Engineer: The target is an acylphosphatase from unclassified Candidatus Micrarchaeota, and the binder is an antibody Fv, numbered sequentially along each chain.

Target: MVFGKFVNVNARIHVDGLVQGVNYRSFTFSNARELGIVGSVENLPDGTVGIECEGEKKLIEQFVALCKRGPSGALIRKVDVAYGKPRGKFKNFSVKF

Starting design: VH: QVQLKQSGAELVRPGASVKLSCKASGYLFNVFGMNWLKKRPGQGLEWIARIDLDDDEIYYNENFKDKATLTAEKSSSNVYMQLSSLTSEDSAVYFCARSPPEGSSINPRLINVWGTGTTVTVSS VL: DIVMTQSQKFMSTSGGDRVSITCKTSQNIGTDVAWFQQKPGQSPKLLIYSASTRHTGVSDRFTGSGSGTEFIFTISYAQSEDLADYFCHQIKTDPTTFGAGTKLELK

The two are predicted to dock like this:
Amino acid sequence: MVFGKFVNVNARIHVDGLVQGVNYRSFTFSNARELGIVGSVENLPDGTVGIECEGEKKLIEQFVALCKRGPSGALIRKVDVAYGKPRGKFKNFSVKF
Amino acid sequence: QVQLKQSGAELVRPGASVKLSCKASGYLFNVFGMNWLKKRPGQGLEWIARIDLDDDEIYYNENFKDKATLTAEKSSSNVYMQLSSLTSEDSAVYFCARSPPEGSSINPRLINVWGTGTTVTVSS
Amino acid sequence: DIVMTQSQKFMSTSGGDRVSITCKTSQNIGTDVAWFQQKPGQSPKLLIYSASTRHTGVSDRFTGSGSGTEFIFTISYAQSEDLADYFCHQIKTDPTTFGAGTKLELK
Repeated sequence: MVFGKFVNVNARIHVDGLVQGVNYRSFTFSNARELGIVGSVENLPDGTVGIECEGEKKLIEQFVALCKRGPSGALIRKVDVAYGKPRGKFKNFSVKF
Repeated sequence: QVQLKQSGAELVRPGASVKLSCKASGYLFNVFGMNWLKKRPGQGLEWIARIDLDDDEIYYNENFKDKATLTAEKSSSNVYMQLSSLTSEDSAVYFCARSPPEGSSINPRLINVWGTGTTVTVSS
Repeated sequence: DIVMTQSQKFMSTSGGDRVSITCKTSQNIGTDVAWFQQKPGQSPKLLIYSASTRHTGVSDRFTGSGSGTEFIFTISYAQSEDLADYFCHQIKTDPTTFGAGTKLELK
């Protein structure tokens, strides 16, 4: 039985495709700030994008859907998502360079 | 672009009703809250009500619960406010304004986007 | 209802100076305050929330501080585009309430 209205989760999202140099991190940052989600996004050395985020479960699910769509300049081939318990390590959403 | 486009100016007679509209675009409409606010010249803003579009729950300022009624049409991303039994005290600019989702890390009472405003003039 | 008081209705600037606007509250609201800018004929714009957090895209010339019952909004370098009405908003509880505003004018 679930008590309370909100369930927080951690999500780790890995995005493969033509996803660097297409404003993917800016797109992610803007949507995370709009939804009140904390975490970070970074370009990875293999050309993919890594995201770790925490927030209310329904809002994280909406955010994952946005990440699967991406900005208009991106080509998304694969999005892997792993859910877990909140770790409480983020205060805001940031872009790692 | 996040936009809240409001309907045009209204000139109405005392005792009538008016329905104001607010068309949202550029964001996930069903995830955010929407507020209505009143601004009269020389006075501070007054908060009228907020609808949470996720669950359709509506929170009214007690002073407006017999004056204002909020509804929404999710298929068109519209929120409406009907003002009833209009008097000269209802002459004002009315704003719709967006709030963050319930359950987010940001206070859901925060107003982060404002509509264009609708002037209502109640003739004498 | 929580009363939000901006004791200064008008303030003047010669340009380039520091301007501070105070908002006092009738109850402790922690840091649940926001600051808005409104120019004539325009909708309000969010500048500061949570007492000191700048909204995305807001110049670092705008800062906020305070907690509890007294909050201060500061423009570090007043410019002509800063001529506007500024008001505080408590967001701790419904009904949320606003200060009456402070109009920043050219001296």

How does it sit?

Analyst: Nothing here is measured in a lab; structures and outcomes alike are computed predictions. The heavy-chain loops cover target helix residues and nearby loops. In CDR-H1, L28, V31 and F32 lie against the target's Q62, L66, E34 and L35. In CDR-H2, D54 and D55 pair with target K58 and K5. In CDR-H3, R98 pairs with target E34, P101 meets L35 and L59, E102 meets F6, and residues 104 to 106 run along G36.

Engineer: We begin with heavy-chain L28P/I106Y. L28 touches target Q62 and L66, and I106 touches G36. Is this a gain-of-binding variant?

Analyst: Yes, it is predicted to gain binding, and becomes the parent sequence. P28 keeps only Q62, while Y106 lies against target R33 and G36 and hydrogen-bonds to R33's backbone. Heavy-chain D52 and E102 also gain salt bridges to target K5. Tyrosine's reach may help, but this round cannot separate the mutations.

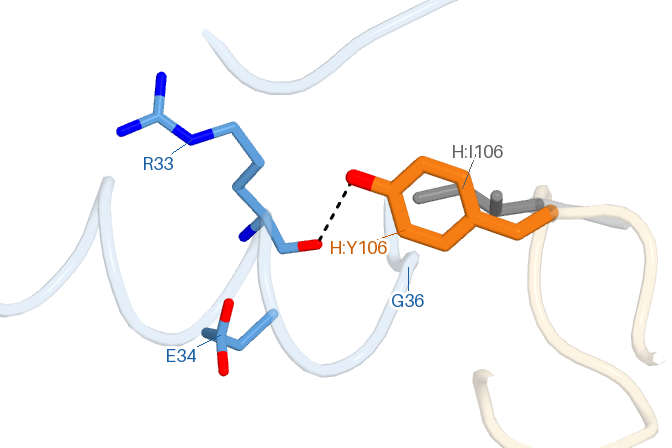
Heavy-chain I106Y, with the old side chain gray, the new one orange, and target R33, E34 and G36 blue. Dashes in these pictures mark polar contacts in a single prediction; the text goes by what most predictions agree on, which may be fewer bonds.

Engineer: Next is heavy-chain P28V/E102Q. P28 touches target Q62, while E102 pairs with K5 and rests on F6. Is that neutral for binding?

Analyst: No, it's predicted to be beneficial, and both mutations carry forward. V28 regains target L66, Q102 keeps F6, and heavy-chain P101 recovers its contact with L35. Salt bridges from heavy-chain 52, 54 and 102 disappear, so improved packing may outweigh them.

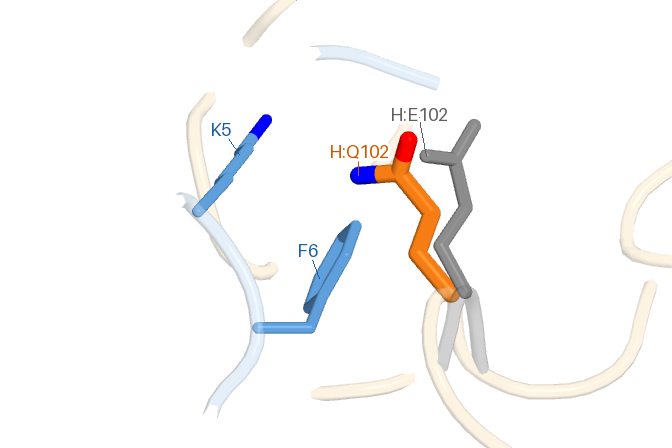
Heavy-chain E102Q beside target K5 and F6.

Engineer: Heavy-chain V28 touches target Q62 and L66. Would V28L tighten or loosen the grip?

Analyst: Neither, the prediction suggests, so valine stays. Leucine keeps L66 and loses Q62. Either aliphatic side chain seems adequate here.

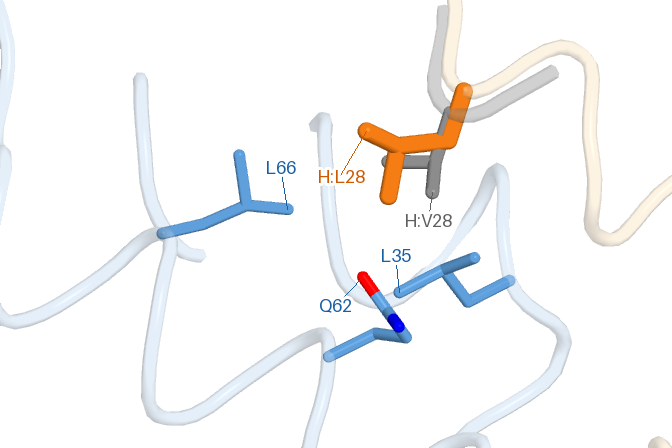
Heavy-chain V28L with target L35, Q62 and L66.

Engineer: Heavy-chain S104 and Y106 both meet target G36, and Y106 bonds to R33's backbone. S104D/Y106G: good idea or bad?

Analyst: Bad idea; predicted binding drops sharply, and no reliable pose emerges. Glycine removes the ring, and aspartate brings charge near the target's backbone. Either could be responsible.

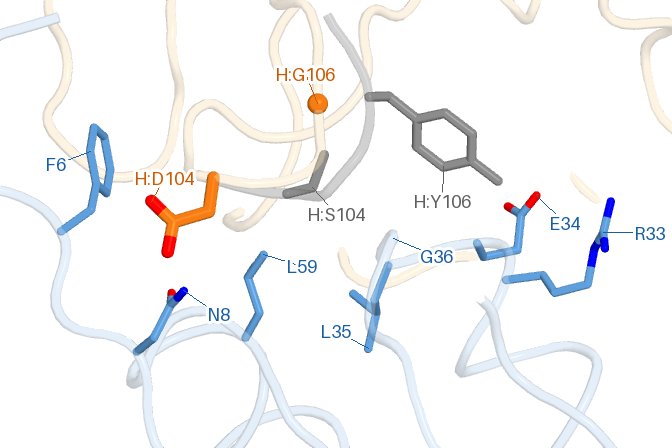
Heavy-chain S104D/Y106G overlaid on the parent's pose, near target R33, L35 and G36.

Engineer: Heavy-chain F32 rests on target E34 and L35, and G103 grazes F6, E56 and L59. Does F32Y/G103L gain binding?

Analyst: No, it is predicted to lose a great deal, and its placement is uncertain. Both mutations add bulk, so crowding is plausible at either site.

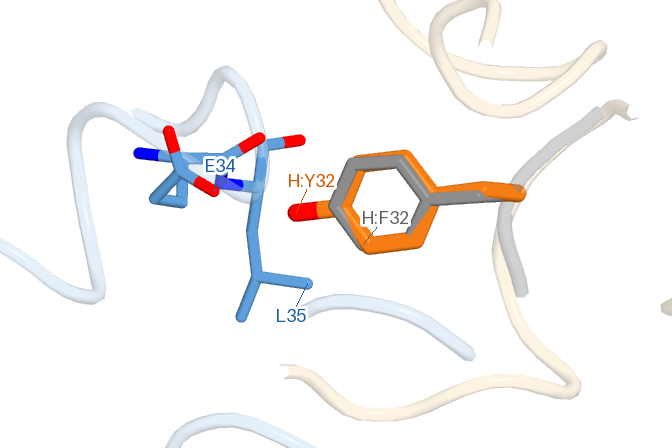
Heavy-chain F32Y overlaid on the parent's pose, beside target E34 and L35.

Engineer: Heavy-chain S104 lies against target G36. Is S104T a neutral change?

Analyst: Yes, neutral as modelled, so the parent sequence stands. Threonine keeps that contact, although neighbouring heavy-chain S105 loses its hydrogen bonds to G36. There seems to be room for a methyl group, but no reward.

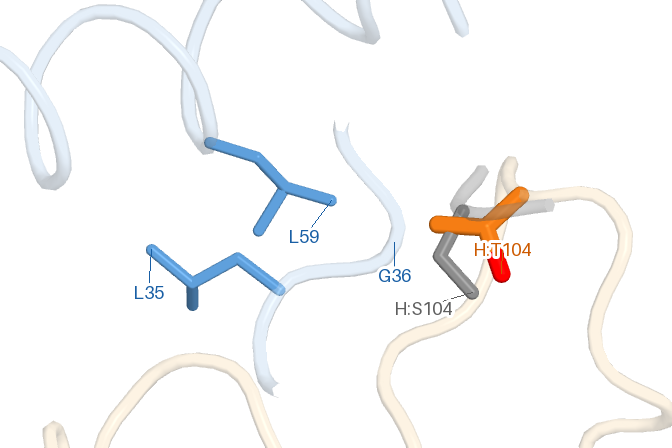
Heavy-chain S104T with target L35, G36 and L59.

Engineer: Heavy-chain Y106 touches target G36 and bonds to R33's backbone. Would going back with Y106I tighten or loosen things?

Analyst: Loosen them, by prediction. Isoleucine still touches G36, but its side chain cannot hydrogen-bond. This isolates the tyrosine's value, which probably comes from its bond to R33.

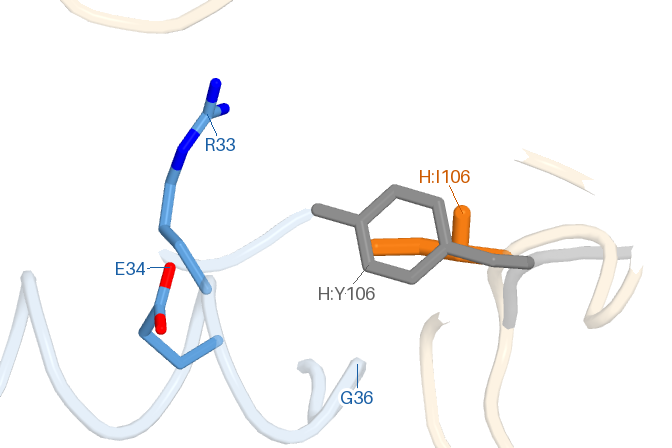
Heavy-chain Y106I with target R33, E34 and G36.

Engineer: Heavy-chain D55 forms a salt bridge with target K5, and G103 sits just by F6, E56 and L59. Is D55E/G103N a good idea?

Analyst: A bad one; computed binding falls steeply. E55 finds no stable partner despite keeping its charge. N103 meets target F6, while heavy-chain Q102 loses it, and light-chain T56 loses a hydrogen bond to target R33. Heavy-chain D54 regains target K58, apparently too little compensation. Either mutation could be disturbing the fit.

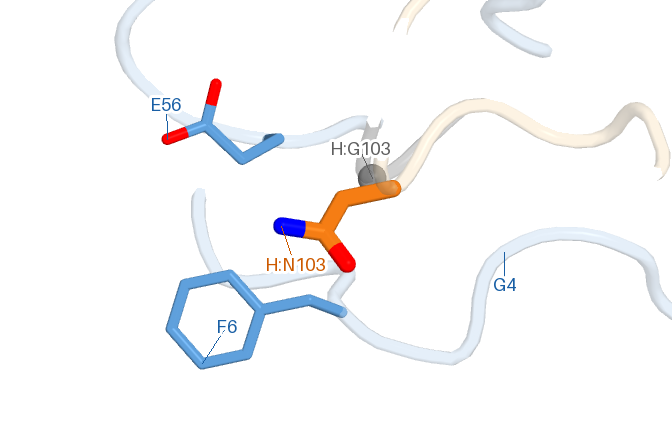
Heavy-chain G103N with target G4, F6 and E56.

Engineer: Should F32L count as a gain of binding? Heavy-chain F32 covers target E34 and L35.

Analyst: No, the predicted loss is large. Leucine makes no lasting contact, heavy-chain V28 shifts onto E34 and L35, and Y106 loses its bond to target R33. The broad, flat ring probably holds the interface in register.

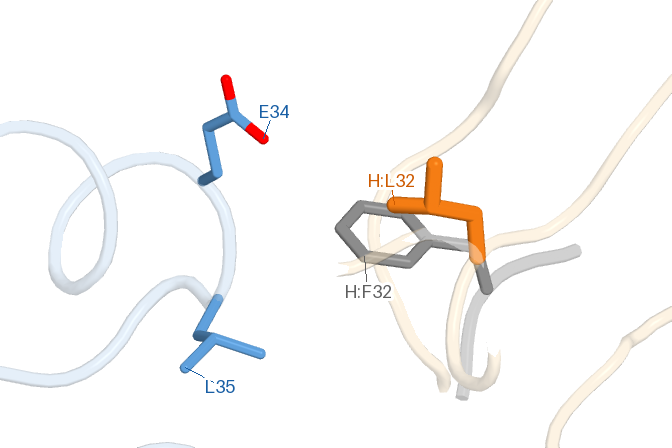
Heavy-chain F32L beside target E34 and L35.

Engineer: Heavy-chain V31 touches target L59 and Q62. Is V31I neutral?

Analyst: No, it's expected to be detrimental. Isoleucine keeps only Q62, and heavy-chain P101 loses target L35. Even one more carbon seems to upset the packing.

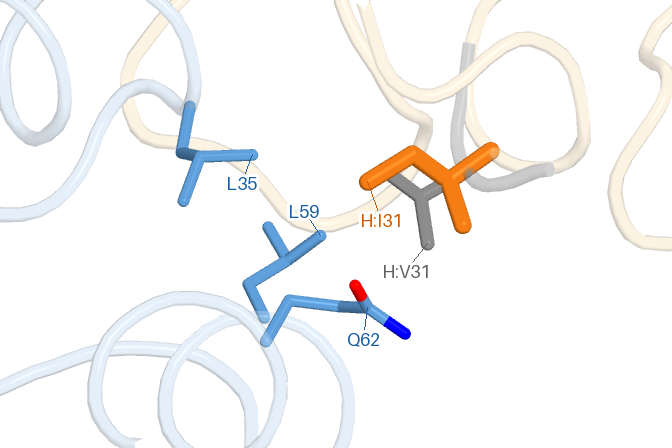
Heavy-chain V31I with target L35, L59 and Q62.

Engineer: Heavy-chain V31 and F32 together span target L59, Q62, E34 and L35. Would V31Y/F32L tighten or loosen the grip?

Analyst: Loosen it greatly, in the prediction, leaving the pose uncertain. F32L is already damaging alone, and a ring at 31 does not rescue it.

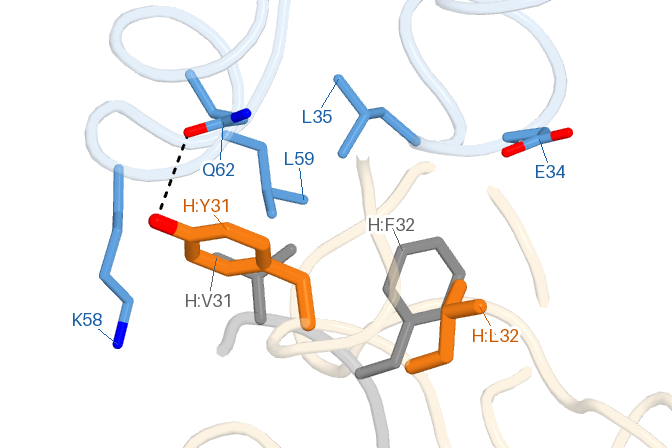
Heavy-chain V31Y/F32L near target E34, L35, L59 and Q62.

Engineer: Heavy-chain P101 sits on target L35 and L59, and S104 on G36. P101L/S104R: good or bad for binding?

Analyst: Bad; predicted affinity plunges, with no dependable arrangement. Losing proline may relax the loop, and arginine may be too large beside G36. Their effects can't be separated.

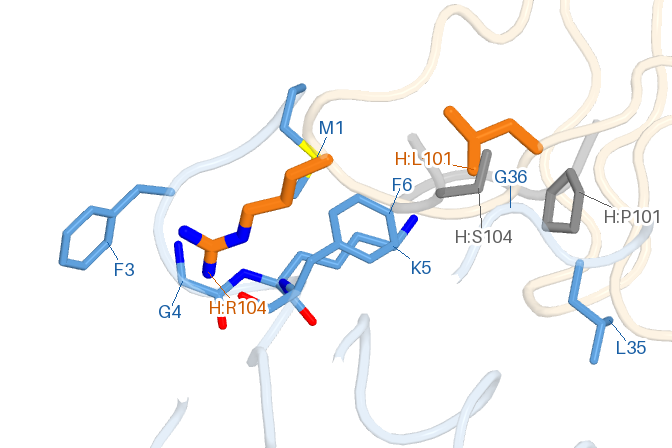
Heavy-chain P101L/S104R overlaid on the parent's pose, near target F6, L35 and G36.

Engineer: Heavy-chain Y27 brushes target E34, and R98 forms a salt bridge with it. Is Y27F/R98E a gain-of-binding variant?

Analyst: No, it loses heavily in the model, and its docking is unresolved. Glutamate facing E34 would turn attraction into repulsion, a likely cause, though Y27F may contribute.

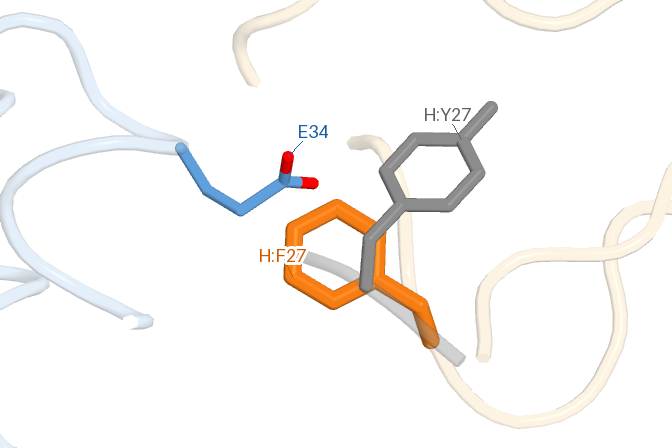
Heavy-chain Y27F overlaid on the parent's pose, beside target E34.

Engineer: Heavy-chain S105 hydrogen-bonds to target G36 through both backbone and side chain. Is S105I neutral?

Analyst: No, it's predicted to be beneficial, and joins the parent sequence. The backbone bond survives, and isoleucine now nestles against G36. Glycine leaves its backbone exposed, and covering it seems worth more than serine's hydroxyl bond.

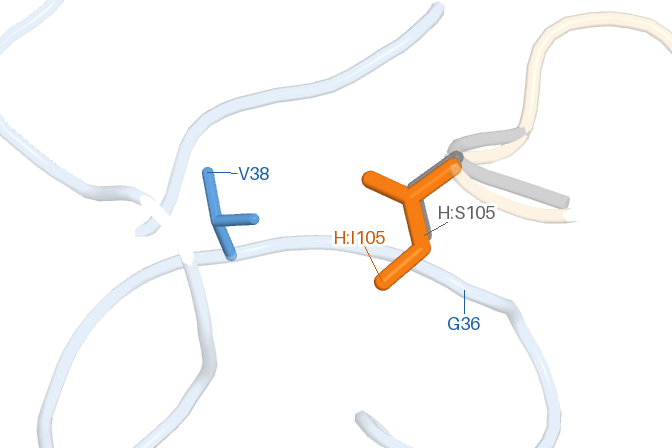
Heavy-chain S105I with target G36 and V38.

Engineer: Heavy-chain G103 has only glancing contact with target F6, E56 and L59. Does G103W tighten or loosen the hold?

Analyst: It is expected to loosen it severely. Tryptophan reaches F6 and E56, and heavy-chain I105 picks up target F3 and V38. However, heavy-chain D55 loses target K5, and Q102 loses F6. The loop may need glycine's small size or flexibility, consistent with the leucine and asparagine variants.

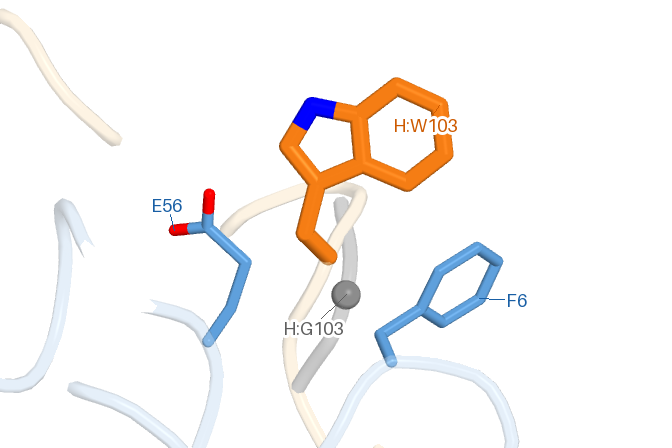
Heavy-chain G103W beside target F6 and E56.

Engineer: Heavy-chain F32 still lies on target E34 and L35. What about F32Y alone, good idea or bad?

Analyst: Bad idea; modelled binding drops. Tyrosine keeps both contacts and adds a hydrogen bond to E34's backbone, so the contacts don't explain the loss. Burying a hydroxyl may cost more than that bond returns.

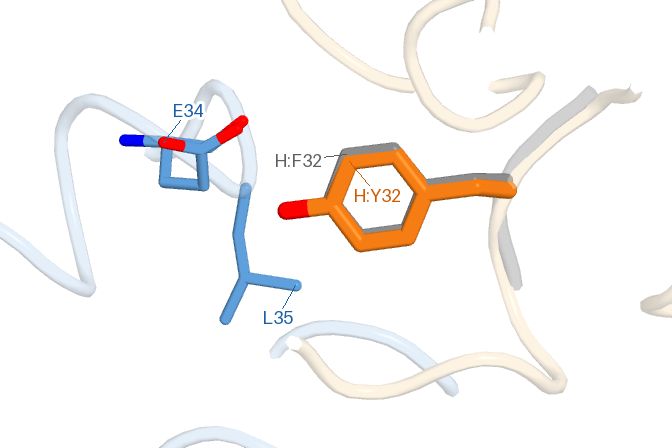
Heavy-chain F32Y beside target E34 and L35.

Engineer: Heavy-chain D55 pairs with target K5, and P101 touches L35 and L59. Does D55Q/P101L gain binding?

Analyst: No, the computed loss is large, and no trustworthy pose remains. Glutamine cannot form the salt bridge, and leucine lacks proline's rigidity. Both P101L variants fare poorly, but each carries another mutation.

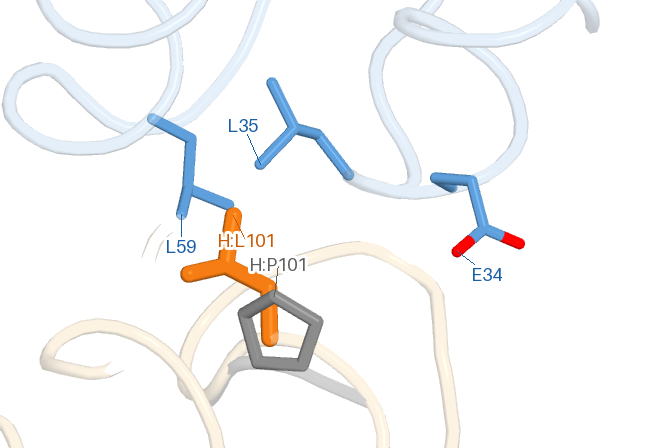
Heavy-chain P101L overlaid on the parent's pose, near target E34, L35 and L59.

Engineer: Heavy-chain R98 makes the salt bridge to target E34. Is R98L neutral?

Analyst: No, it's predicted to be highly detrimental, and the complex cannot be placed with confidence. With leucine failing as well as the glutamate variant, the positive charge itself probably matters, though arginine may also support the loop.

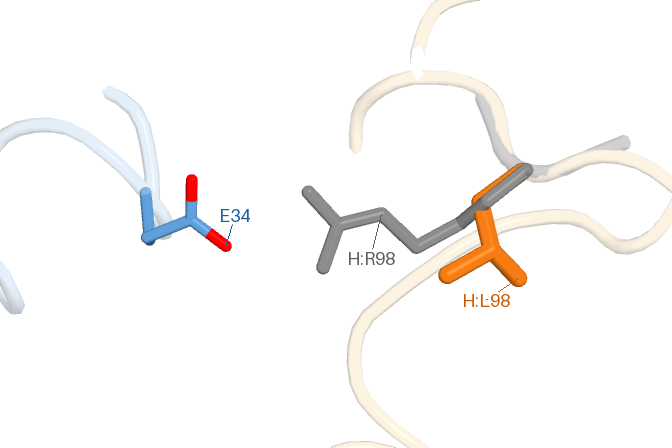
Heavy-chain R98L overlaid on the parent's pose, beside target E34.

Engineer: Which design comes out best overall?

Analyst: The one with heavy-chain L28V/E102Q/S105I/I106Y relative to the start. It is predicted to bind far better, with a confidently modelled interface.

Final design: VH: QVQLKQSGAELVRPGASVKLSCKASGYVFNVFGMNWLKKRPGQGLEWIARIDLDDDEIYYNENFKDKATLTAEKSSSNVYMQLSSLTSEDSAVYFCARSPPQGSIYNPRLINVWGTGTTVTVSS VL: DIVMTQSQKFMSTSGGDRVSITCKTSQNIGTDVAWFQQKPGQSPKLLIYSASTRHTGVSDRFTGSGSGTEFIFTISYAQSEDLADYFCHQIKTDPTTFGAGTKLELK

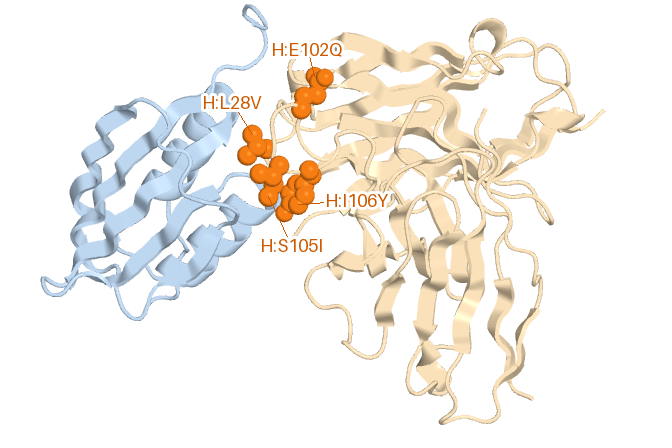
The final complex, with the target pale blue, the binder pale orange, and side chains that differ from the start as orange spheres.

Engineer: So what does this target want from a binder?

Analyst: The predictions favor a close fit around target R33 to G36. On the heavy-chain side, that means arginine at 98 opposite E34, phenylalanine at 32 over E34 and L35, isoleucine at 105 against G36, and tyrosine at 106 bonding to R33's backbone.

They also favor compact valine at heavy-chain 31 against target L59, and glycine at 103. Position 28 accepts valine or leucine, and 104 serine or threonine. Proline at 101, aspartate at 55 facing target K5, and glutamine at 102 against target F6 look worth keeping, though they are changed only in pairs.

Avoid losing the charge at heavy-chain 98, replacing the phenylalanine at 32, or adding bulk at 31 and 103. In these predictions, an extra contact does not pay when it displaces the ones around it.